# Nanobody replacements at an interface with phosphoserine phosphatase

Target, phosphoserine phosphatase from Clostridia: MNVYDFDQTIYHGDSTVDFYFYCLRHKPLMLRTVPGTIGGFALYGAKLWDKTKAKQQMYRFLTAIGDSEQVVQEFWRTHIRNIKPWYIEKTWREDDVIISASPEFLLKPACEQLGIKYLMASRVDAHTGKYTGVNCWGEEKVRRFREVFGDAQIETFYSDSLSDTPLAREAQTAWIVRGDELIPWAEWEKRKKKK

Starting nanobody, numbered sequentially along the chain: QVQLVETGGGLVQAGGSLRLSCATSGFDLSNSRSGWYRQAPGKERELVASIIDEDYVYYADSVKGRFTISRDNAKNTISLEMNSLKPDDTAVYYCNIQQKSPGGRSNWGQGTQVTVSS

In silico complex, binder last:
């Protein structure tokens, strides 16, 4: 089976950031939550909060957008076009897997439109913004994959970030995605470790 | 039982037009990716155009502005309108459907020859 990260990998940009600003433009009550979001990332920058806690504070905007499921559907009507050509040009497989740190509630409609059956991402309550599981990042991606698929072979893994190295080492072949370019994982690691 | 049958291929002069049609049966087109691929002699099969979703239609750079894919769910047909044809468009054209339902698979037609003479 082939396994893909989502943001910056098969999706141009960051879907969570795009969704945040989409809501900010269309849901004025969300402005009430902006000071808390700024404060949370300031605490993260000061190393008082970890990134997960800052992201959870940001997700409180979901309390101010109404029917979040409907808003996500509306969002994808225009943003599904941000799925990258290199992914669309690949042979689609029924066992393709998306694994991402972005919220499952956000990515699920995109996966349905693409015909992707397997999605493992961060479990965030679509109405409260609270994490109901661990952030799906780094080693957690390996745990989540193995929980569902056991010893299944990962033929090829794609991601834009070396933070996914734990899962990349489980794959027969791994690629770093830069824009529309695919670079061998080991080659990219050497470039970043130059001192 | 599923079937895909391509029609509308043939010989055409450069600059001409053709309309390919794919008659389908046994598919839910509204819940599928529908596309046209082509394979020239000695080359790999390539994606030409695809209706990924009602909100996303893909075209290869080589055919943008010249080709138009469409789908008629009521008539169970997928069409490719090809204008301003070039000799480089000469290939066997294949209809493809990828069902999005659980257990859905990629399904191919037998292909139709398109030949563009200079």
């Amino acid at each position: 089976m082939n396994v893909y990260d989502f943001d910056q990998t098969i999706y141009h940009g960051d879907s969570t950031v795009d969704f945040y600003f989409y809501c900010l433009r269309h849901k004025p009550l969300m402005l009430r939550t902006v000071p808390g979001t700024i404060g949370g990332f300031a605490l993260y920058g000061a190393k008082l909060w970890d990134k997960t806690k800052a992201k959870q504070q940001m997700y409180r905007f979901l309390t101010a957008i109404g029917d979040s499921e409907q808003v996500v559907q509306e969002f994808w009507r225009t943003h599904i076009r941000n799925i990258k050509p290199w992914y669309i040009e690949k042979t689609w497989r029924e066992d393709d897997v998306i694994i991402s740190a972005s919220p499952e509630f956000l990515l699920k409609p995109a996966c349905e439109q693409l015909g992707i059956k397997y999605l493992m991402a961060s479990r965030v309550d679509a109405h409260t913004g609270k994490y109901t599981g661990v952030n799906c990042w780094g080693e957690e991606k390996v745990r989540r994959f193995r929980e569902v698929f056991g010893d299944a072979q990962i033929e090829t893994f794609y991601s834009d970030s070396l933070s996914d190295t734990p899962l990349a080492r489980e794959a027969q072949t791994a690629w770093i995605v830069r824009g529309d370019e695919l670079i061998p994982w080991a080659e990219w690691e050497k470039r970043k470790k130059k001192k | 039982q599923v079937q895909l049958v391509e029609t509308g291929g043939g010989l055409v002069q450069a600059g001409g037009s053709l309309r390919l049609s794919c008659a389908t049966s046994g598919f839910d087109l509204s819940n599928s990716r529908s596309g046209w691929y082509r394979q020239a002699p000695g080359k790999e099969r390539e994606l030409v155009a695809s209706i990924i979703d009602e909100d996303y239609v893909y075209y290869a750079d080589s055919v943008k502005g010249r080709f138009t894919i469409s789908r008629d769910n009521a008539k169970n047909t997928i069409s490719l309108e090809m204008n301003s044809l070039k000799p480089d468009d000469t290939a066997v054209y294949y209809c493809n459907i990828q069902q999005k339902s659980p257990g859905g698979r990629s399904n191919w037609g037998q292909g139709t020859q398109v030949t563009v003479s200079s």

All structures and outcomes here come from computational predictions, not from binding measurements.

## CDR3 near target Trp92 and Gly115

The first mutant combines Q99S and K100A. Binder Gln99 grazes target Trp92, while Lys100 lies against target Gly115 and hydrogen-bonds to the Gln113 backbone. The calculation favors the pair, which becomes the parent. Both new side chains touch the target only lightly, but the pose shifts. Binder Arg33 settles on target Ile88, and binder Tyr37 meets target Thr91 and the Trp92 backbone, while binder Asp53 and Asp55 leave target Gln113 and Arg77, respectively. Shorter side chains may let the nanobody seat better, though neither replacement can be credited alone.

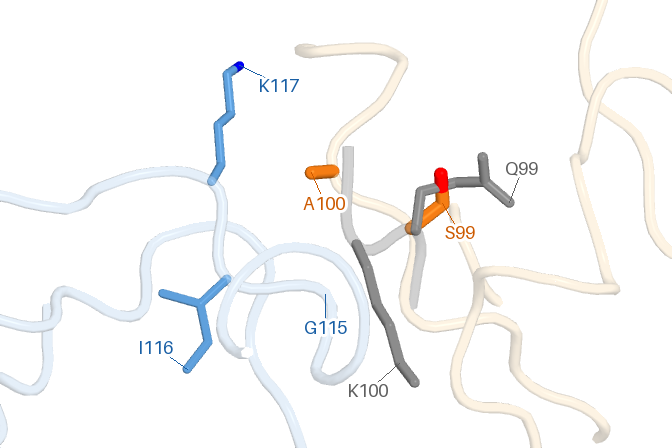
K100A and Q99S near target Gly115, Ile116 and Lys117, with the old binder overlaid on the new pose (old side chains gray, new ones orange, target residues blue). Throughout, dashed lines are the polar contacts of just the one model drawn; the description keeps to bonds found in a majority of the models.

Q98R and S106N replace a glutamine resting on target Trp92 and a serine with no consistent contact. This mutant is strongly disfavored by the calculation and is dropped. No reliable pose emerges, so contacts cannot explain the result or assign it to either replacement.

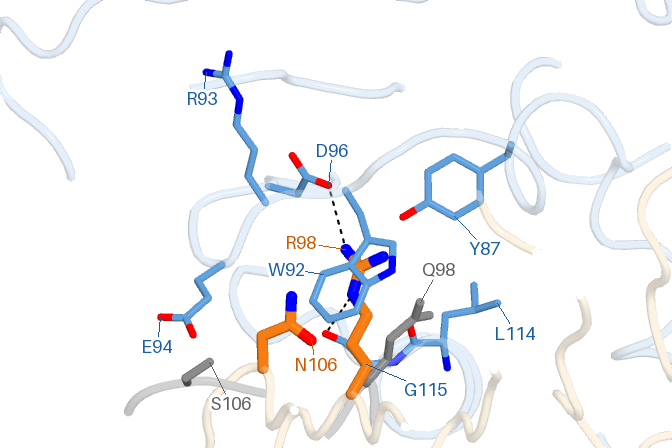
Q98R and S106N, with target Trp92, Arg93, Asp96 and Gly115.

## CDR2 beside target Ile80

D53G removes an aspartate that, in the parent, lies against target Ile80. It is predicted to strengthen binding greatly, and the mutant becomes the new parent. Gly53 only brushes target Gln113, but neighboring binder Ile52 now packs against target Ile80, Gln113 and Leu114. Binder Tyr37, Ile52 and Tyr56 each lose a hydrogen bond. Removing a carboxylate from a hydrophobic surface and making room for Ile52 probably outweigh those losses.

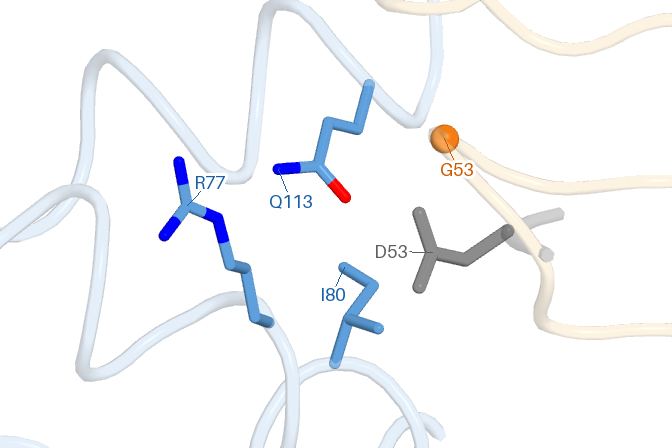
D53G, with target Arg77, Ile80 and Gln113.

## The CDR3 edge and CDR2 near target Arg81

In S99Y with N107Q, the original serine skims target Trp92 and Gly115, and the asparagine packs against Trp92. The combination is expected to hurt and is not kept. Tyr99 makes no more contact than the serine, and Gln107 has no stable partner. The added bulk seems to gain nothing while costing some coverage of the tryptophan.

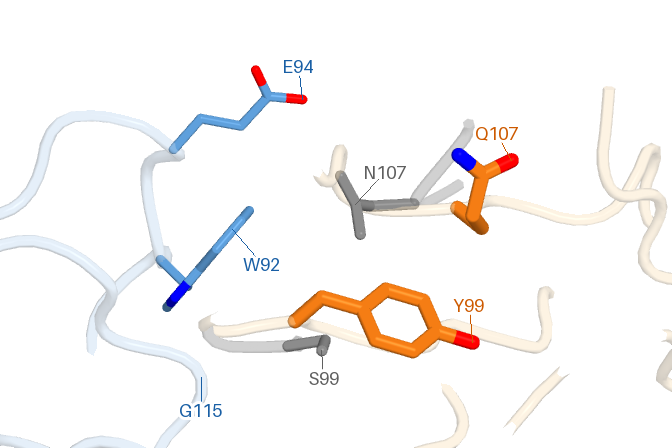
S99Y and N107Q, with target Trp92, Glu94 and Gly115.

D55G and S99A alter the CDR2 aspartate that forms a salt bridge with target Arg81, along with the same lightly touching serine. Predicted binding is much weaker, and the parent stays. The nanobody adopts a different pose, with Gly55 out of contact and Ala99 just reaching target Trp92. Losing the charge pair may contribute, but the second replacement and the changed pose leave the cause uncertain.

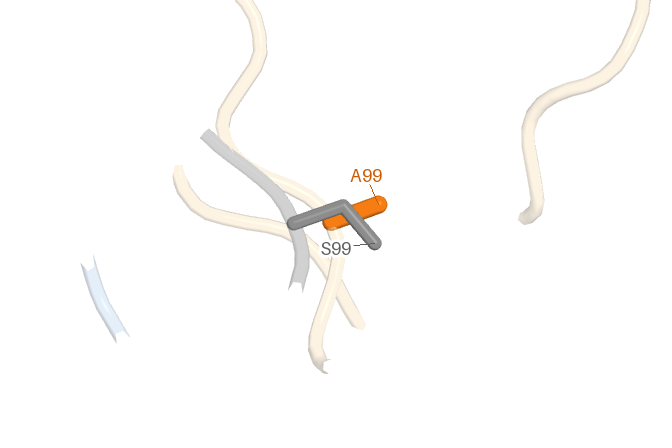
S99A, with the old binder overlaid on the new pose and no target residue near enough to draw.

## CDR1 and CDR3 around target Glu112

S32H and A100L enlarge a serine at the fringe of target Glu112 and Gln113 and an alanine packed against Glu112. The calculation disfavors this mutant. His32 makes only glancing contact with Gln113, while Leu100 spreads over target Glu112, Gly115 and Lys117. Elsewhere, binder Tyr56 regains a hydrogen bond to the target Ile83 backbone, and binder Leu47 leaves target Glu89. This charged patch may offer little to a hydrophobic leucine, although the histidine could also be responsible.

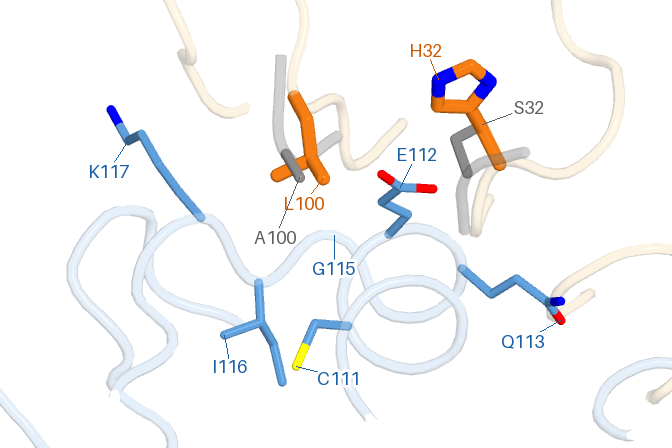
A100L and S32H, with target Glu112, Gln113, Gly115 and Lys117.

S32T adds just a methyl group to that serine beside target Glu112 and Gln113. It is expected to make little difference, and the parent is retained. Thr32 keeps both faint contacts, suggesting room for another small polar residue. Binder Ile52 slips off target Leu114, and binder Ala100 off Glu112, without evident cost.

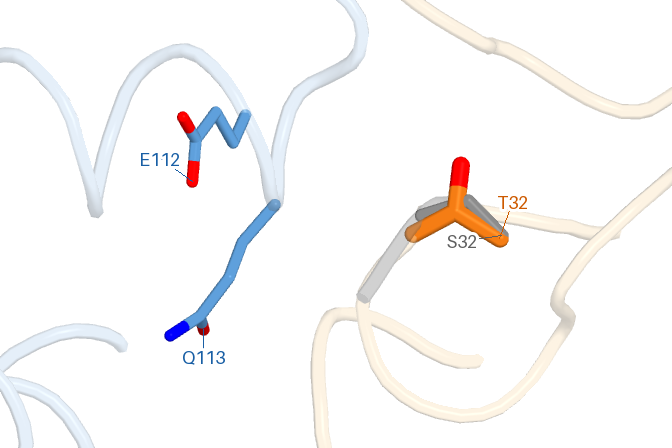
S32T, with target Glu112 and Gln113.

N31M and Y56N replace a CDR1 asparagine hydrogen-bonded to target Glu112 and a CDR2 tyrosine spanning target Ile80, Arg81 and Ile88. Together they are predicted to weaken binding sharply. Met31 cannot supply the hydrogen bond, Asn56 retains only Ile80, and the salt bridge from binder Asp55 to Arg81 disappears. Losses at two separate parts of the interface probably add up.

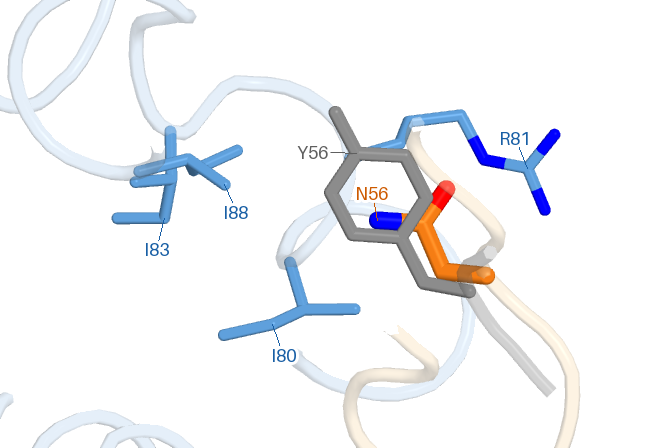
Y56N, with target Ile80, Arg81, Ile83 and Ile88.

## CDR2 over target Ile80 and Ile88

The next mutant carries Y58D and A100G. Binder Tyr58 covers target Pro85, Ile88 and Glu89 and hydrogen-bonds to that glutamate, while Ala100 rests on target Glu112. The pair is expected to hurt badly and is discarded. The model finds no dependable pose. An acid near Glu89 and a more flexible CDR3 are possible liabilities, but there are no contacts by which to judge them.

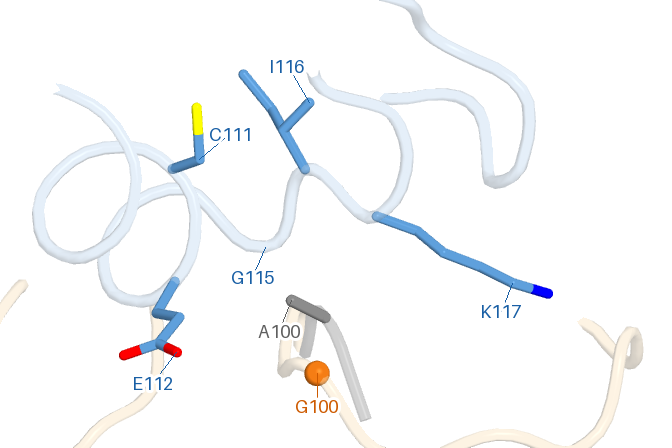
A100G near target Glu112, Gly115 and Lys117, with the mutant overlaid on the parent's pose.

S32R accompanies I52L, changing the serine that grazes target Glu112 and Gln113 and the isoleucine nestled among target Ile80, Ile88, Gln113 and Leu114. The calculation heavily disfavors the result. Arg32 forms no salt bridge with Glu112. Leu52 exchanges Ile88 for target Ile83, which binder Tyr56 also now packs against and hydrogen-bonds to. Leucine's different branching may fit this hydrophobic patch less well, though the arginine's share is unknown.

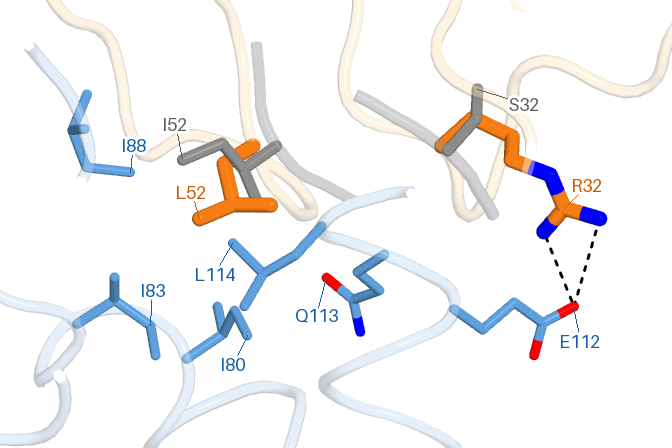
I52L and S32R, with target Ile80, Ile83, Ile88, Glu112, Gln113 and Leu114.

I52F and Q98Y put aromatic rings in place of that isoleucine and of the glutamine on target Trp92. A large weakening of binding is predicted. Tyr98 still packs on Trp92, but Phe52 keeps only target Ile80 and Ile88, and binder Tyr56 loses Ile88. The rigid phenyl ring may be unable to reach toward target Gln113 and Leu114 while leaving its neighbor undisturbed.

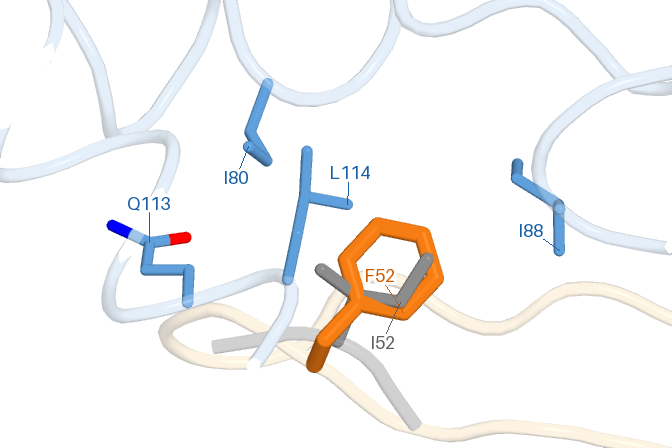
I52F, with target Ile80, Ile88, Gln113 and Leu114.

I52L is then paired with Y58F, which removes the hydroxyl that hydrogen-bonds to target Glu89. This mutant is expected to hurt considerably. Phe58 preserves the ring's packing, while Leu52 keeps only target Ile80 and Leu114. The binder Gly53 backbone gains a hydrogen bond to target Gln113. Both Leu52 mutants lose that position's contact with target Ile88, suggesting a shape mismatch, although the missing hydroxyl may also matter.

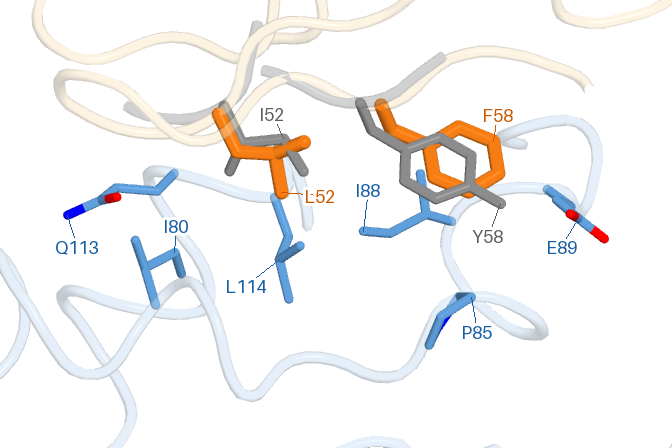
I52L and Y58F, with target Ile80, Pro85, Ile88, Glu89 and Leu114.

G53Q places a side chain where the parent's glycine only skims target Gln113. It is strongly disfavored by the calculation. Gln53 packs against target Ile80 and Gln113 and hydrogen-bonds to Gln113 and the target Trp76 backbone. However, binder Ile52 loses target Ile80, Ile88 and Gln113. As with aspartate, a side chain here appears to compete with Ile52, and new hydrogen bonds do not compensate.

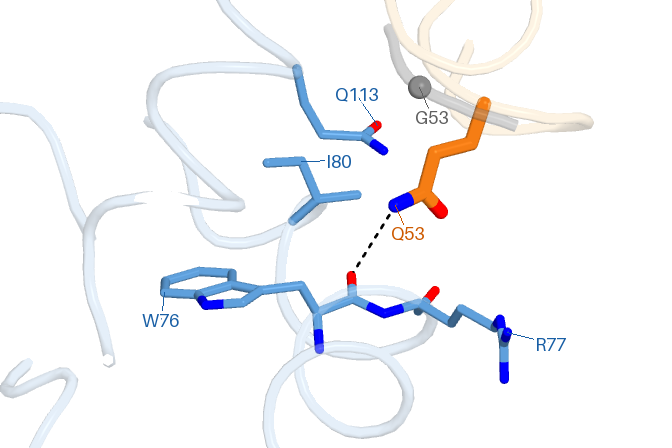
G53Q, with target Trp76, Arg77, Ile80 and Gln113.

Y56E substitutes an acid for the ring lying across target Ile80, Arg81 and Ile88. Binding is predicted to weaken. Glu56 touches Ile80 and Arg81 but misses Ile88 and forms no salt bridge, while binder Asp55 loses its own bridge to Arg81. Despite the nearby positive charge, the site seems to prefer a broad aromatic surface.

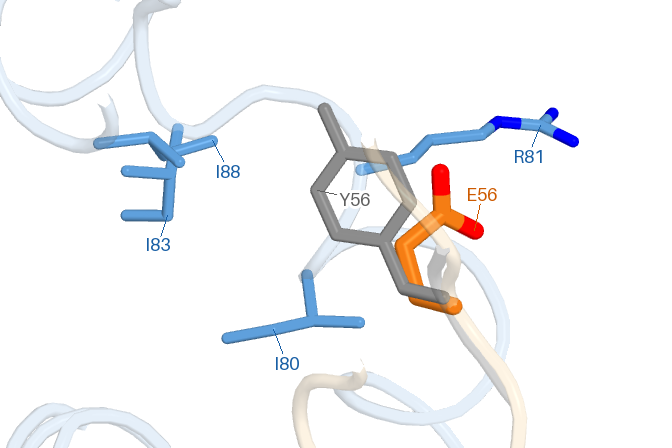
Y56E, with target Ile80, Arg81, Ile83 and Ile88.

Y56G removes the same ring altogether, and this is also expected to hurt. Gly56 only brushes target Ile80 and Arg81. Binder Glu54 gains packing on target Arg77, but binder Leu47 and Ala100 leave target Glu89 and Glu112, respectively. Asparagine, glutamate and glycine all fail to reach Ile88, supporting the idea that Tyr56 serves by spanning the two target isoleucines.

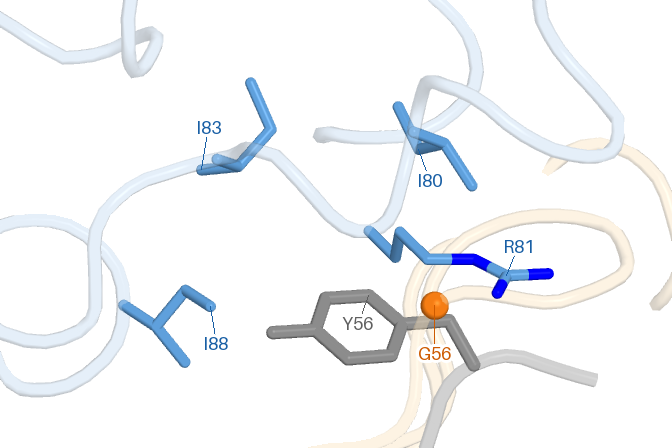
Y56G, with target Ile80, Arg81, Ile83 and Ile88.

## The surface from target Ile88 to Trp92

Y58D and Q98R now appear together, replacing the tyrosine on target Pro85, Ile88 and Glu89 and the glutamine on target Trp92. The calculation neither favors nor disfavors the mutant, so the parent remains. Asp58 loses Pro85 and the hydrogen bond, and sits near the like charge of Glu89. Arg98 packs on target Trp92 and Gly115, hydrogen-bonds to the target Arg93 and Gly115 backbones, and forms a salt bridge with target Asp96. Binder Tyr37 and Asn96 also engage Trp92. Gains here may offset losses at position 58. Each replacement fared far worse with a different partner, in Arg98's case on an earlier parent, so both seem to depend on context.

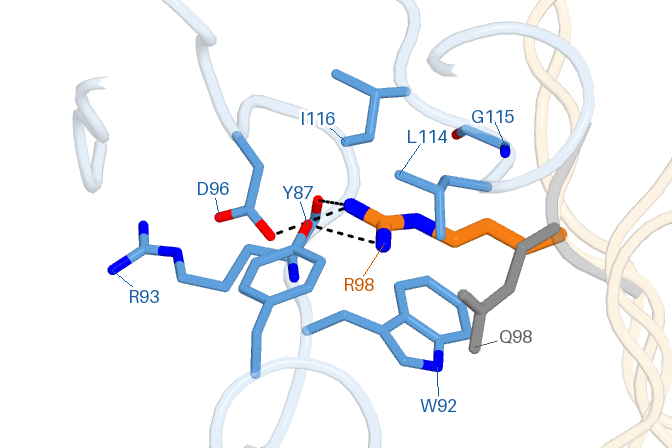
Q98R, with target Trp92, Arg93, Asp96 and Gly115.

R33M and N96K change a CDR1 arginine that packs on target Ile88 and Leu114 and hydrogen-bonds to the Ile88 backbone, and a CDR3 asparagine at the edge of target Trp92. Predicted binding is essentially unchanged, and the pair is not adopted. Met33 loses that hydrogen bond but keeps the packing and a backbone-to-backbone bond with target Gln113. Lys96 packs on Trp92 and bonds to its backbone, and binder Gln98 gains a bond to the Leu114 backbone. These gains may balance the losses, which include the binder's Asp55 salt bridge and Ile52 contact with Leu114.

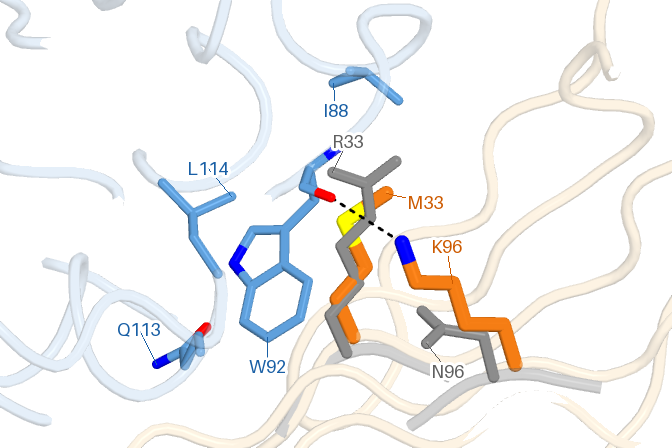
R33M and N96K, with target Ile88, Trp92, Gln113 and Leu114.

## The resulting interface

The best design carries D53G, Q99S and K100A. It is strongly favored over the starting nanobody by the calculation, and its interface is predicted with confidence.

Final nanobody: QVQLVETGGGLVQAGGSLRLSCATSGFDLSNSRSGWYRQAPGKERELVASIIGEDYVYYADSVKGRFTISRDNAKNTISLEMNSLKPDDTAVYYCNIQSASPGGRSNWGQGTQVTVSS

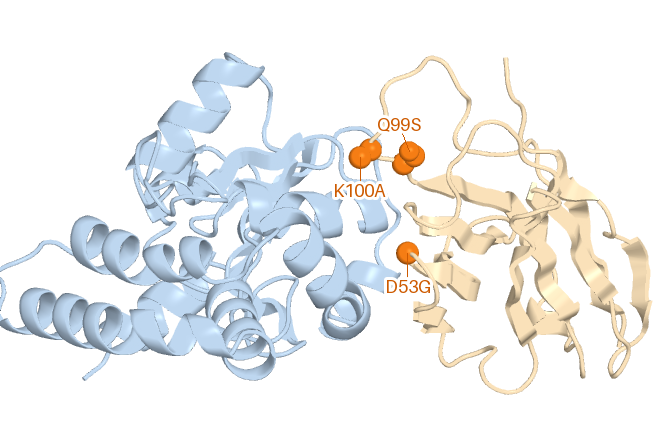
The whole final complex, with the target pale blue, the binder pale orange and side chains that differ from the start as orange spheres.

The predictions favor close hydrophobic packing over target Ile80, Ile88 and Leu114, centered on binder Ile52 and Tyr56 and supported by Arg33, Leu47 and Tyr58. The clearest preferences are glycine at binder position 53, which appears to leave room for Ile52, and tyrosine at 56. Isoleucine at 52 and small residues at 99 and 100 are also favored, although that evidence comes from paired replacements.

Around this core, binder Glu54 and Asp55 pair with target Arg77 and Arg81, and binder Asn31 and Tyr58 hydrogen-bond to target Glu112 and Glu89. Binder Gln98 and Asn107 cover target Trp92, with binder Trp108 on target Thr91. Not all of these are indispensable, since mutants lacking the Asp55 bridge or the Tyr58 ring can match the parent when they gain contacts elsewhere.

The predictions argue against aspartate or glutamine at binder position 53, reshaping Ile52, removing the Tyr56 ring and, more tentatively, adding bulk at 32, 99 or 100. For this target, they favor preserving the fit around Ile80 and Ile88 over adding polar contacts that disturb it.